# Fitting a minibinder to a metallo-beta-lactamase domain

The surface this binder covers is a stretch of strands and loops, with hydrophobic side chains at its center and acidic ones along its border. It belongs to a bacterial metallo-beta-lactamase domain-containing protein.

Target sequence: MWQLPFENYTGELVFLQEGDFIEVGEDRLAVLLTPGHSPGSLSFYAEKEGFVIGGDVLFNGSVGRTDLPGGSFTTLFQSIQTKLFVLPDDTKVYSGHGPVTTIGFEKMNNPYVKLF

Starting binder, 64 residues: MSNRLKIEIISEDETVTYEGDDLRDILIEAILKALELSENSEVEMKIKRPDGDQNLRINTGKPR

Folding the sequences together gives this model.
Amino acid sequence: MWQLPFENYTGELVFLQEGDFIEVGEDRLAVLLTPGHSPGSLSFYAEKEGFVIGGDVLFNGSVGRTDLPGGSFTTLFQSIQTKLFVLPDDTKVYSGHGPVTTIGFEKMNNPYVKLF
Amino acid sequence: MSNRLKIEIISEDETVTYEGDDLRDILIEAILKALELSENSEVEMKIKRPDGDQNLRINTGKPR
Repeated sequence: MWQLPFENYTGELVFLQEGDFIEVGEDRLAVLLTPGHSPGSLSFYAEKEGFVIGGDVLFNGSVGRTDLPGGSFTTLFQSIQTKLFVLPDDTKVYSGHGPVTTIGFEKMNNPYVKLF
Repeated sequence: MSNRLKIEIISEDETVTYEGDDLRDILIEAILKALELSENSEVEMKIKRPDGDQNLRINTGKPR
């Protein structure tokens, strides 16, 4: 039997989704849904500070792998095009894999998402 | 020194700690780790600063 939550929703967010924000110190990060590596992959965009944290989405010169269960390159390509490449060109991209890059650089040079 | 910053990423399977002098630098690393771990479980992020603590719950799994 499914149990309903018995407390009001005054606590922390349980599931982040597109349009949510997290606040850490003085910084506010917008949540972007960027599936492709996994169906629930998220990116965190700091508009004021000009950076995005994407995990296994967009790398310097590469992209996240899509060959695991739930992965889809077509989905990842669409996420990058519609959610990341629409950000200002000087937005820094942190992936934890390789050097920091920018949206503008990857739009011009990334062989995986520029092939079309 | 007394101005050290700490972020703990807590999941069902492990806890990872980041320490440093610049909140943004360790926050970026901590969020990247939380994204990795959240594929398998709910993740809690605890931020410890000299002027106060902050707890955030991050779950990047599918809501469906």

All structures and outcomes here are computed, with no binding measurements behind them.

At the start, the binder's helix lays I28, I31, L32 and L35 across a patch formed by target L42, F44, F51, I53 and Y94. Binder R24 forms salt bridges with target D27 and E49. Each mutant is made from the running best and compared with it. Changes always name binder residues.

## The helix and the neighboring strand

Does E29K+L56F damage the interface with the target?

Prediction: No, it likely benefits binding. In the binder's fourth strand, L56 only grazes target V24, whereas F56 rests against target L16 and I22. The pose shifts: binder R57 gains a backbone hydrogen bond with target L16, binder L5 and L27 reach target V24 and L29 respectively, and binder N59 leaves target F15. Helix position 29 has no lasting target contact with either side chain. A larger ring on a hydrophobic surface is the plausible explanation, though the changes are not tested apart. Both enter the running best.

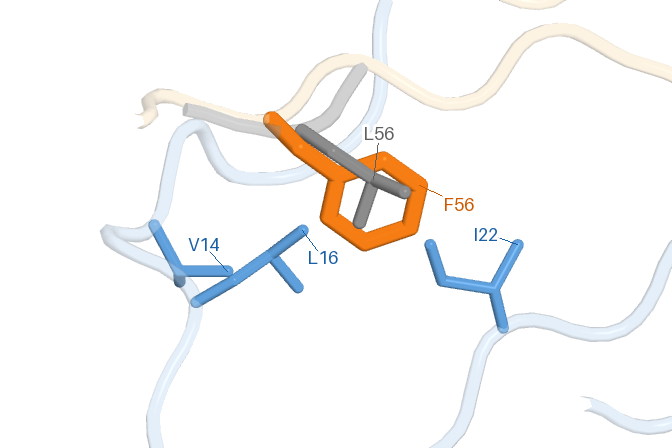
L56F near target V14, L16 and I22, with the old binder laid onto the new pose; the old side chain is gray, the new one orange and the target's residues blue. Only one of the repeated predictions is pictured each time, with dashes for its possible hydrogen bonds; the discussion ignores those that don't recur across predictions.

Claim: I31K+E42D binds better than the running best. Agree or disagree?

Prediction: Disagree; it binds far worse. Binder I31 in the helix sits against target F44 and I53, and loop residue E42 against target F15. The mutant cannot be placed reliably on the target, so its contacts are unknown. Burying a charged lysine in a hydrophobic patch is the likelier problem, but the shorter D42 may contribute. Neither change is kept.

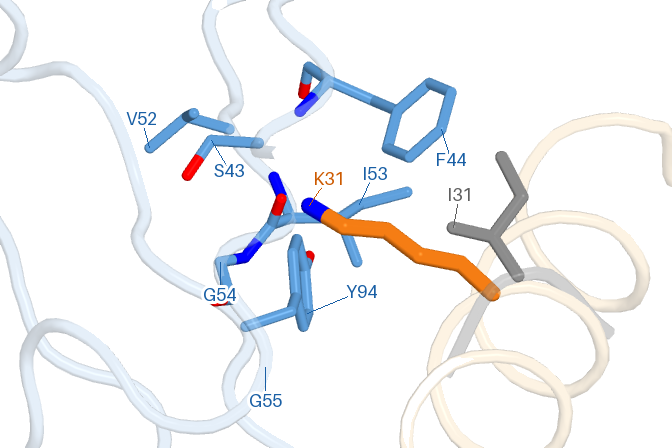
I31K near target F44, I53 and Y94, with the mutant laid onto the earlier design's pose.

Evaluate I28L+L32F: better binder, worse binder, or equivalent?

Prediction: Worse binder. At helix position 28, leucine keeps target I53 and Y94 but loses F51. One turn along, F32 adds target G55 and Y94 to the I53, S95 and G96 that L32 already meets. Both replacements are hydrophobic, which suggests that shape matters here and that touching more residues need not mean fitting better. The pair is dropped.

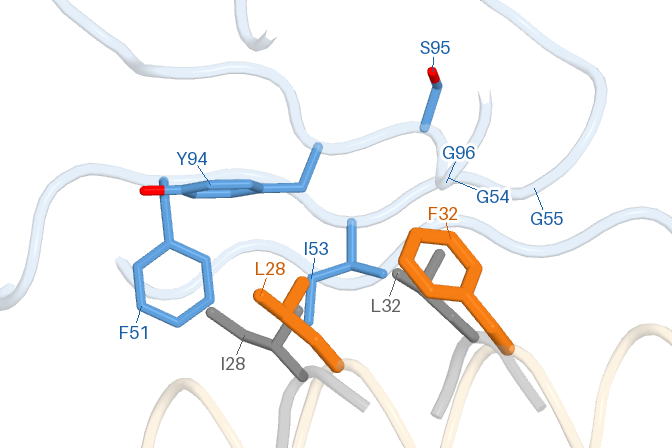
I28L and L32F among target F51, I53, G55, Y94, S95 and G96.

How does P50L look for binding?

Prediction: Poor; binding deteriorates. Neither side chain at this loop position stays in contact with the target, yet nearby binder Q54 loses its hydrogen bond to the backbone of target E23. Proline restricts the backbone, so it may hold the loop in a shape that positions the following strand. P50 stays.

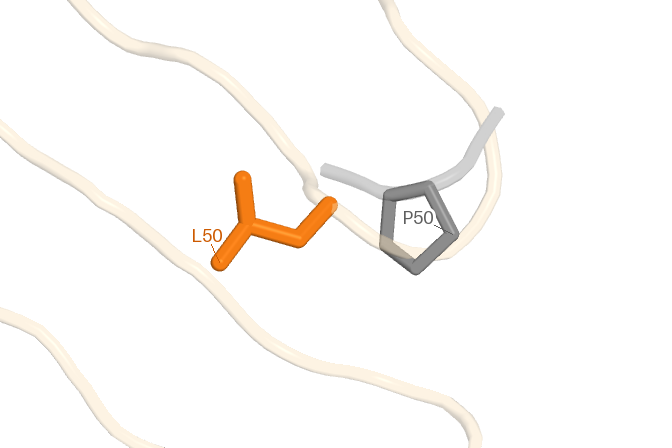
P50L, with the old binder laid onto the new pose and no target residue close enough to be drawn.

## The tail and the start of the helix

Does T60Q harm the interface?

Prediction: No, binding likely improves. In the binder's tail, T60 lies against target G40 and S41 and uses its backbone to hydrogen-bond with target S38 and G40. Glutamine preserves all of this and adds a hydrogen bond to the backbone of target L42, while binder P63 settles against target G40. The longer side chain apparently reaches a polar partner that threonine cannot. T60Q joins the running best.

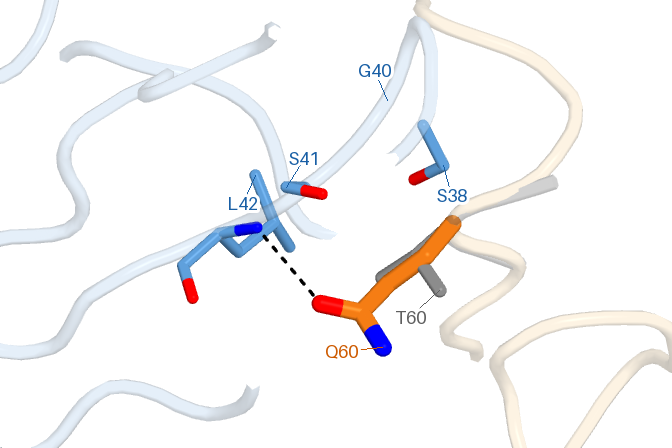
T60Q beside target S38, G40, S41 and L42.

Claim: R24K+E44R is the better binder. Agree or disagree?

Prediction: Disagree; it is about equal. Lysine at helix position 24 still touches target F51 but gives up arginine's salt bridges to target D27 and E49. In the third strand, R44 leans on target L13, which E44 only brushes. Binder E42 and I47 lose hold of target F15 and V24 respectively. Gains and losses may cancel, or these contacts may count for little. The running best is unchanged.

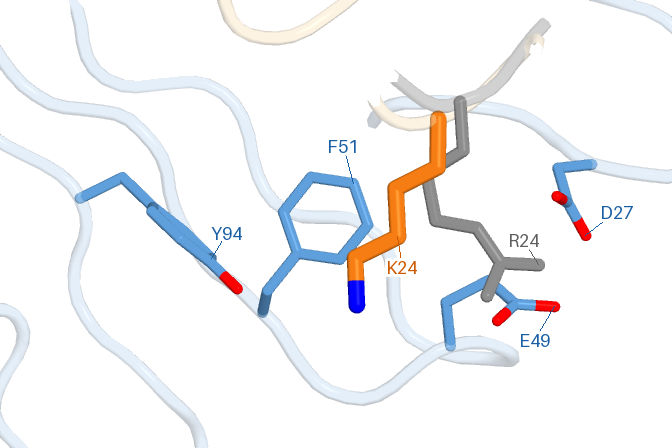
R24K near target D27, E49, F51 and Y94.

Is G61S better, worse, or equivalent?

Prediction: Better binder. This tail position skims target P39 as glycine, and P39 and G40 as serine. Meanwhile binder R24 loses its salt bridge to target E49, and binder P63 leaves target G40. The contacts do not explain the result, although serine might steady a flexible tail. G61S is carried forward.

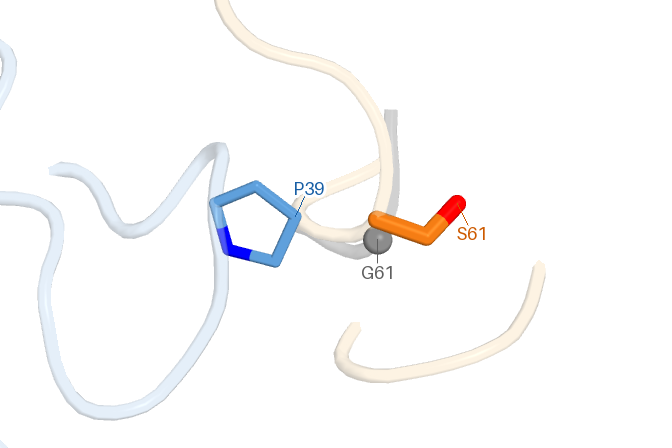
G61S next to target P39.

How does N59D look for binding?

Prediction: Unremarkable, with binding about the same. Aspartate at the start of the tail sits more closely against target F15 than asparagine does. The two are similar in size, and a carboxylate has little to gain from an aromatic ring, which may be why closer contact brings no benefit. N59 stays.

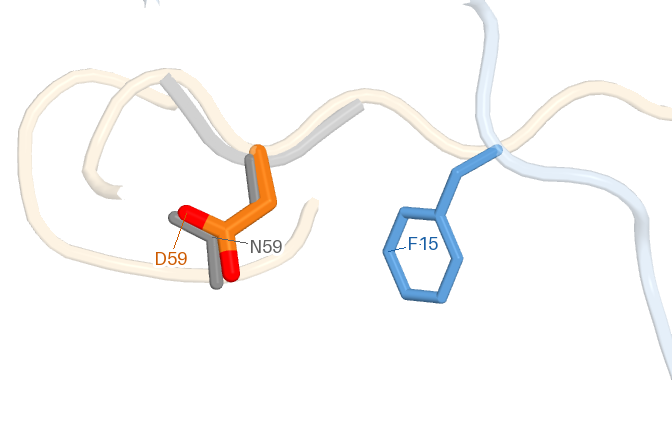
N59D next to target F15.

Would E12K+R24T damage the interface?

Prediction: No, binding likely holds. Binder loop position 12 stays clear of the target with either charge. In the running best at this point, the only steady partner of R24 is target F51, and threonine keeps that contact. A small, uncharged side chain can apparently serve here, at least alongside E12K. Neither change is adopted.

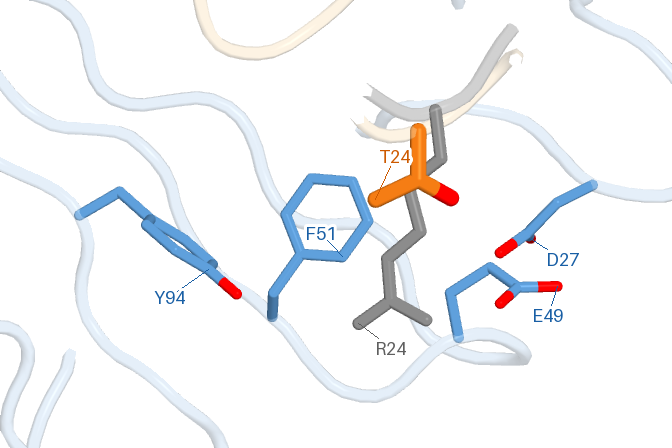
R24T near target D27, E49, F51 and Y94.

## The hydrophobic surfaces and their edges

Claim: I28Y+L32F improves on the running best. Agree or disagree?

Prediction: Disagree; it binds far worse. Y28 keeps target F51 and I53 but trades Y94 for L29, and F32 adds target G96 to I53 and S95. Binder R24 leaves target F51 and regains its salt bridge to E49, while binder R49 bonds to the backbone of target E23. Two aromatic rings may be too bulky for the helix to seat well. Both mutants containing F32 are predicted to lose ground, but each also alters position 28, so the cost cannot be divided. I28 and L32 stay.

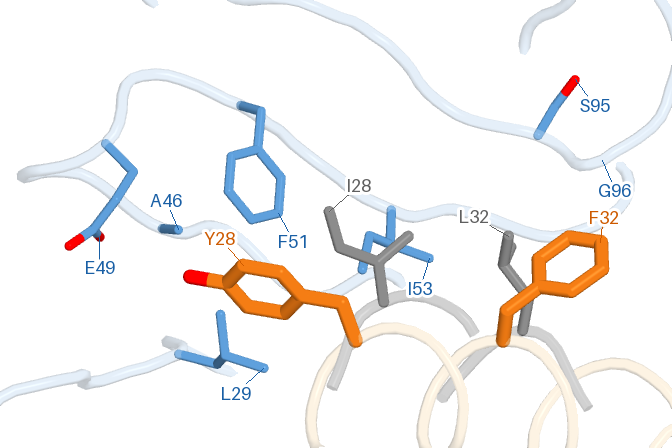
I28Y and L32F among target L29, F51, I53, S95 and G96.

Evaluate D22Q+F56W: better, worse, or equivalent?

Prediction: Better binder. Where F56 covers target L16 and I22, tryptophan keeps L16, leaves I22 and extends to V14 and D20. Binder loop position 22 makes no lasting target contact before or after. The broader ring probably suits this surface, although removing a negative charge from a binder facing an acidic target could also help. Both changes enter the running best.

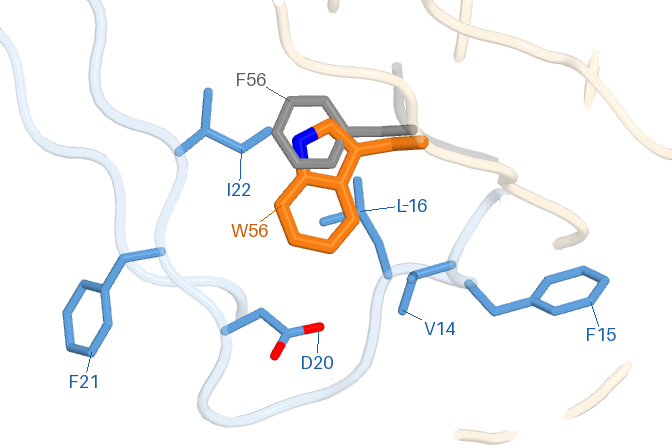
F56W near target V14, L16, D20 and I22.

How does R49D+Q60S look for binding?

Prediction: Poor; binding weakens. S60 retains the backbone hydrogen bonds to target S38 and G40, but loses glutamine's packing against G40 and S41 and its bond to the L42 backbone. Position 49, in the third strand, only grazes target V24 and G25 with either residue. The loss of reach at 60 agrees with the T60Q result, though the charge reversal at 49 may add to the cost. The pair is dropped.

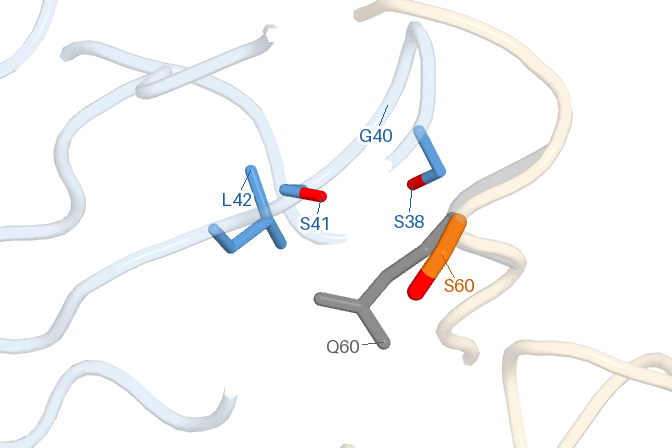
Q60S beside target S38, G40, S41 and L42.

Does M45F+K62E hurt the interface?

Prediction: No, binding likely stays about level. In the third strand, M45 lightly touches target L16 and I22, and F45 only I22. In the tail, K62 brushes target G40, and E62 brushes P39 as well. Both positions seem too peripheral for a ring or a reversed charge to matter much. Neither is kept.

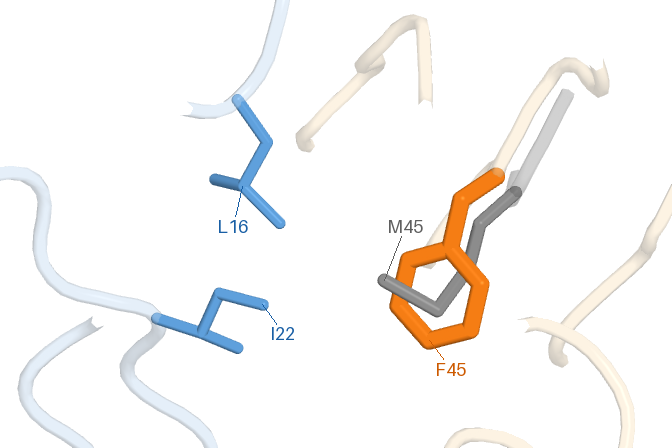
M45F near target L16 and I22.

Claim: K48I+R49I makes a better binder. Agree or disagree?

Prediction: Disagree; the two are about equal. Binder position 48 has no regular target partner in either form. At 49, arginine's faint contact with target V24 and G25 becomes an equally faint one with E23 and V24. Hydrophobic side chains presumably offer little where they bury so little surface. The running best stands.

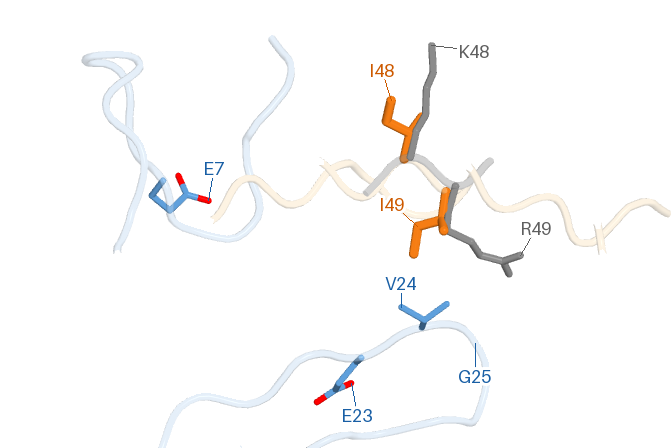
K48I and R49I near target E7, E23, V24 and G25.

## The acidic border and the paired strands

Is R24S a better binder, a worse one, or equivalent?

Prediction: Worse binder. In the current running best, R24 lies along target D27, E49 and F51 and forms a salt bridge with D27. Serine holds none of these, and a new contact between binder L23 and target D27 does not compensate. Lysine and threonine both kept F51 in earlier mutants, so serine may simply be too small to stay engaged. R24 stays.

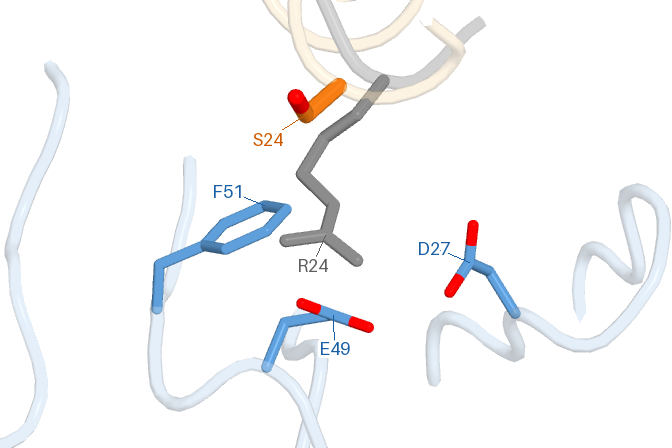
R24S near target D27, E49 and F51.

How does R24F+Q54M look for binding?

Prediction: Poor; binding declines. F24 still lies against target D27, E49 and F51, but puts a nonpolar ring beside the acids and cannot form a salt bridge. In the fourth strand, M54 loses glutamine's hydrogen bond to the backbone of target E23 and only skims target I22 and E23. Either lost polar interaction could be responsible. Both changes are set aside.

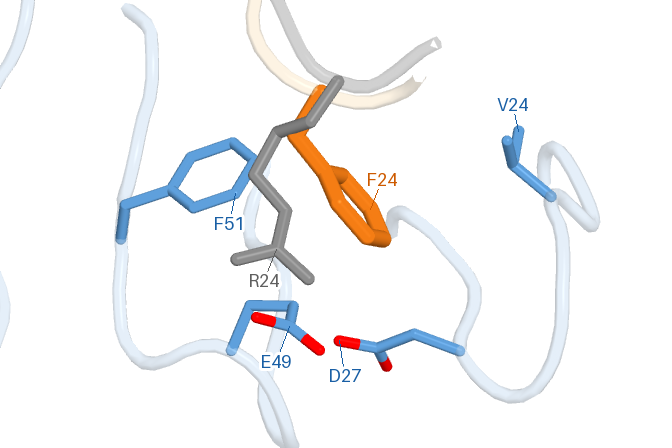
R24F near target V24, D27, E49 and F51.

Does L5F+R57H damage the interface?

Prediction: Yes, binding likely suffers greatly. In the first strand, L5 touches target V24, and F5 loses that contact. H57 keeps arginine's packing against target L13 and F15 and its backbone hydrogen bonds with V14 and L16, while neighboring binder W56 loses target D20. These modest differences do not account for so large a drop. The ring at 5 may disturb the binder's own packing, or arginine's charge may matter. Neither change is kept.

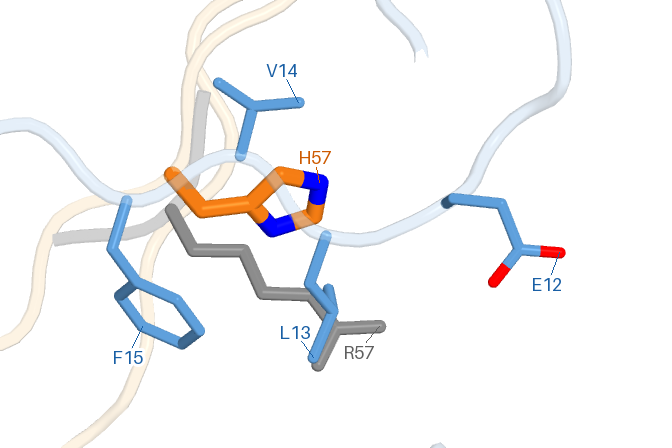
R57H beside target E12, L13, V14 and F15.

Claim: R49Q binds better than the running best. Agree or disagree?

Prediction: Disagree; it is about equal. Arginine only grazes target V24 and G25, while glutamine hydrogen-bonds to the backbones of target E23 and G25. At the edge of an interface, such bonds may merely replace bonds to water. R49 stays.

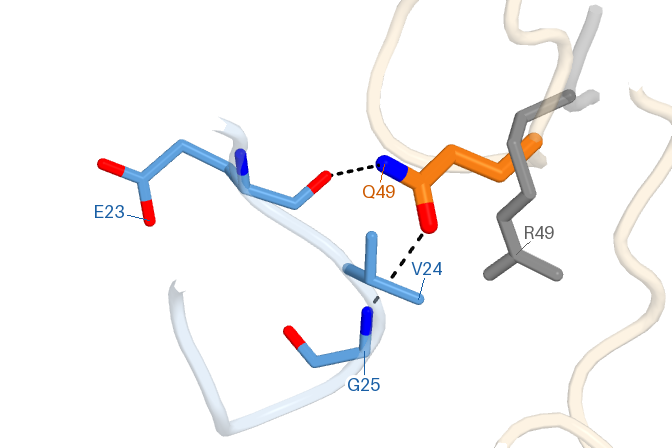
R49Q near target E23, V24 and G25.

## The whole interface

The overall best design carries D22Q+E29K+L56W+T60Q+G61S relative to the start. It is predicted to bind far better than the starting binder, and its modelled interface is a confident one.

Final binder: MSNRLKIEIISEDETVTYEGDQLRDILIKAILKALELSENSEVEMKIKRPDGDQNWRINQSKPR

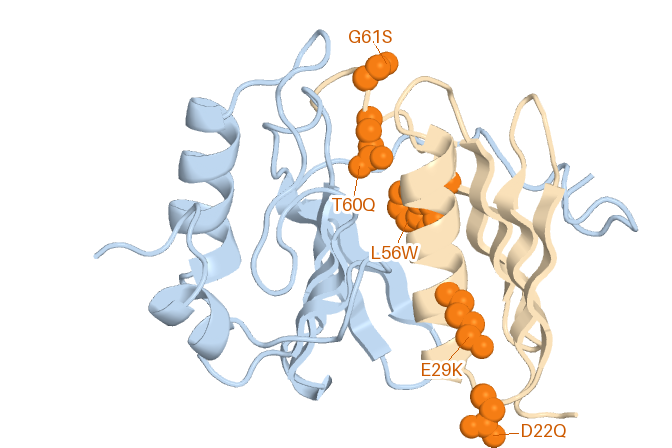
The final complex, with the target in pale blue, the binder in pale orange and the side chains that differ from the start as orange spheres.

The predictions favor aliphatic side chains on the helix. Binder I28, I31, L32 and L35 cover the target's hydrophobic patch around F44, I53 and Y94, while binder L5, L27 and I47 gather around target V24. Mutants with lysine at 31, phenylalanine at 32 plus a change at 28, or phenylalanine at 5 plus histidine at 57 all fare badly, though each carries two changes.

Along the fourth strand, they favor a large aromatic at binder 56, with tryptophan over target V14 and L16, beside the backbone pairing made by binder R57. In the tail they favor glutamine at 60, long enough to reach the backbone of target L42, and serine over glycine at 61.

At binder 24, arginine suits target D27, E49 and F51. Lysine and threonine appear tolerable in the pairs tried, while serine is disfavored. The predictions also favor keeping binder P50 and, less certainly, the hydrogen bond from binder Q54 to target E23. Added bulk or hydrogen bonds at marginal binder positions such as 45, 48 and 49 bring no predicted gain.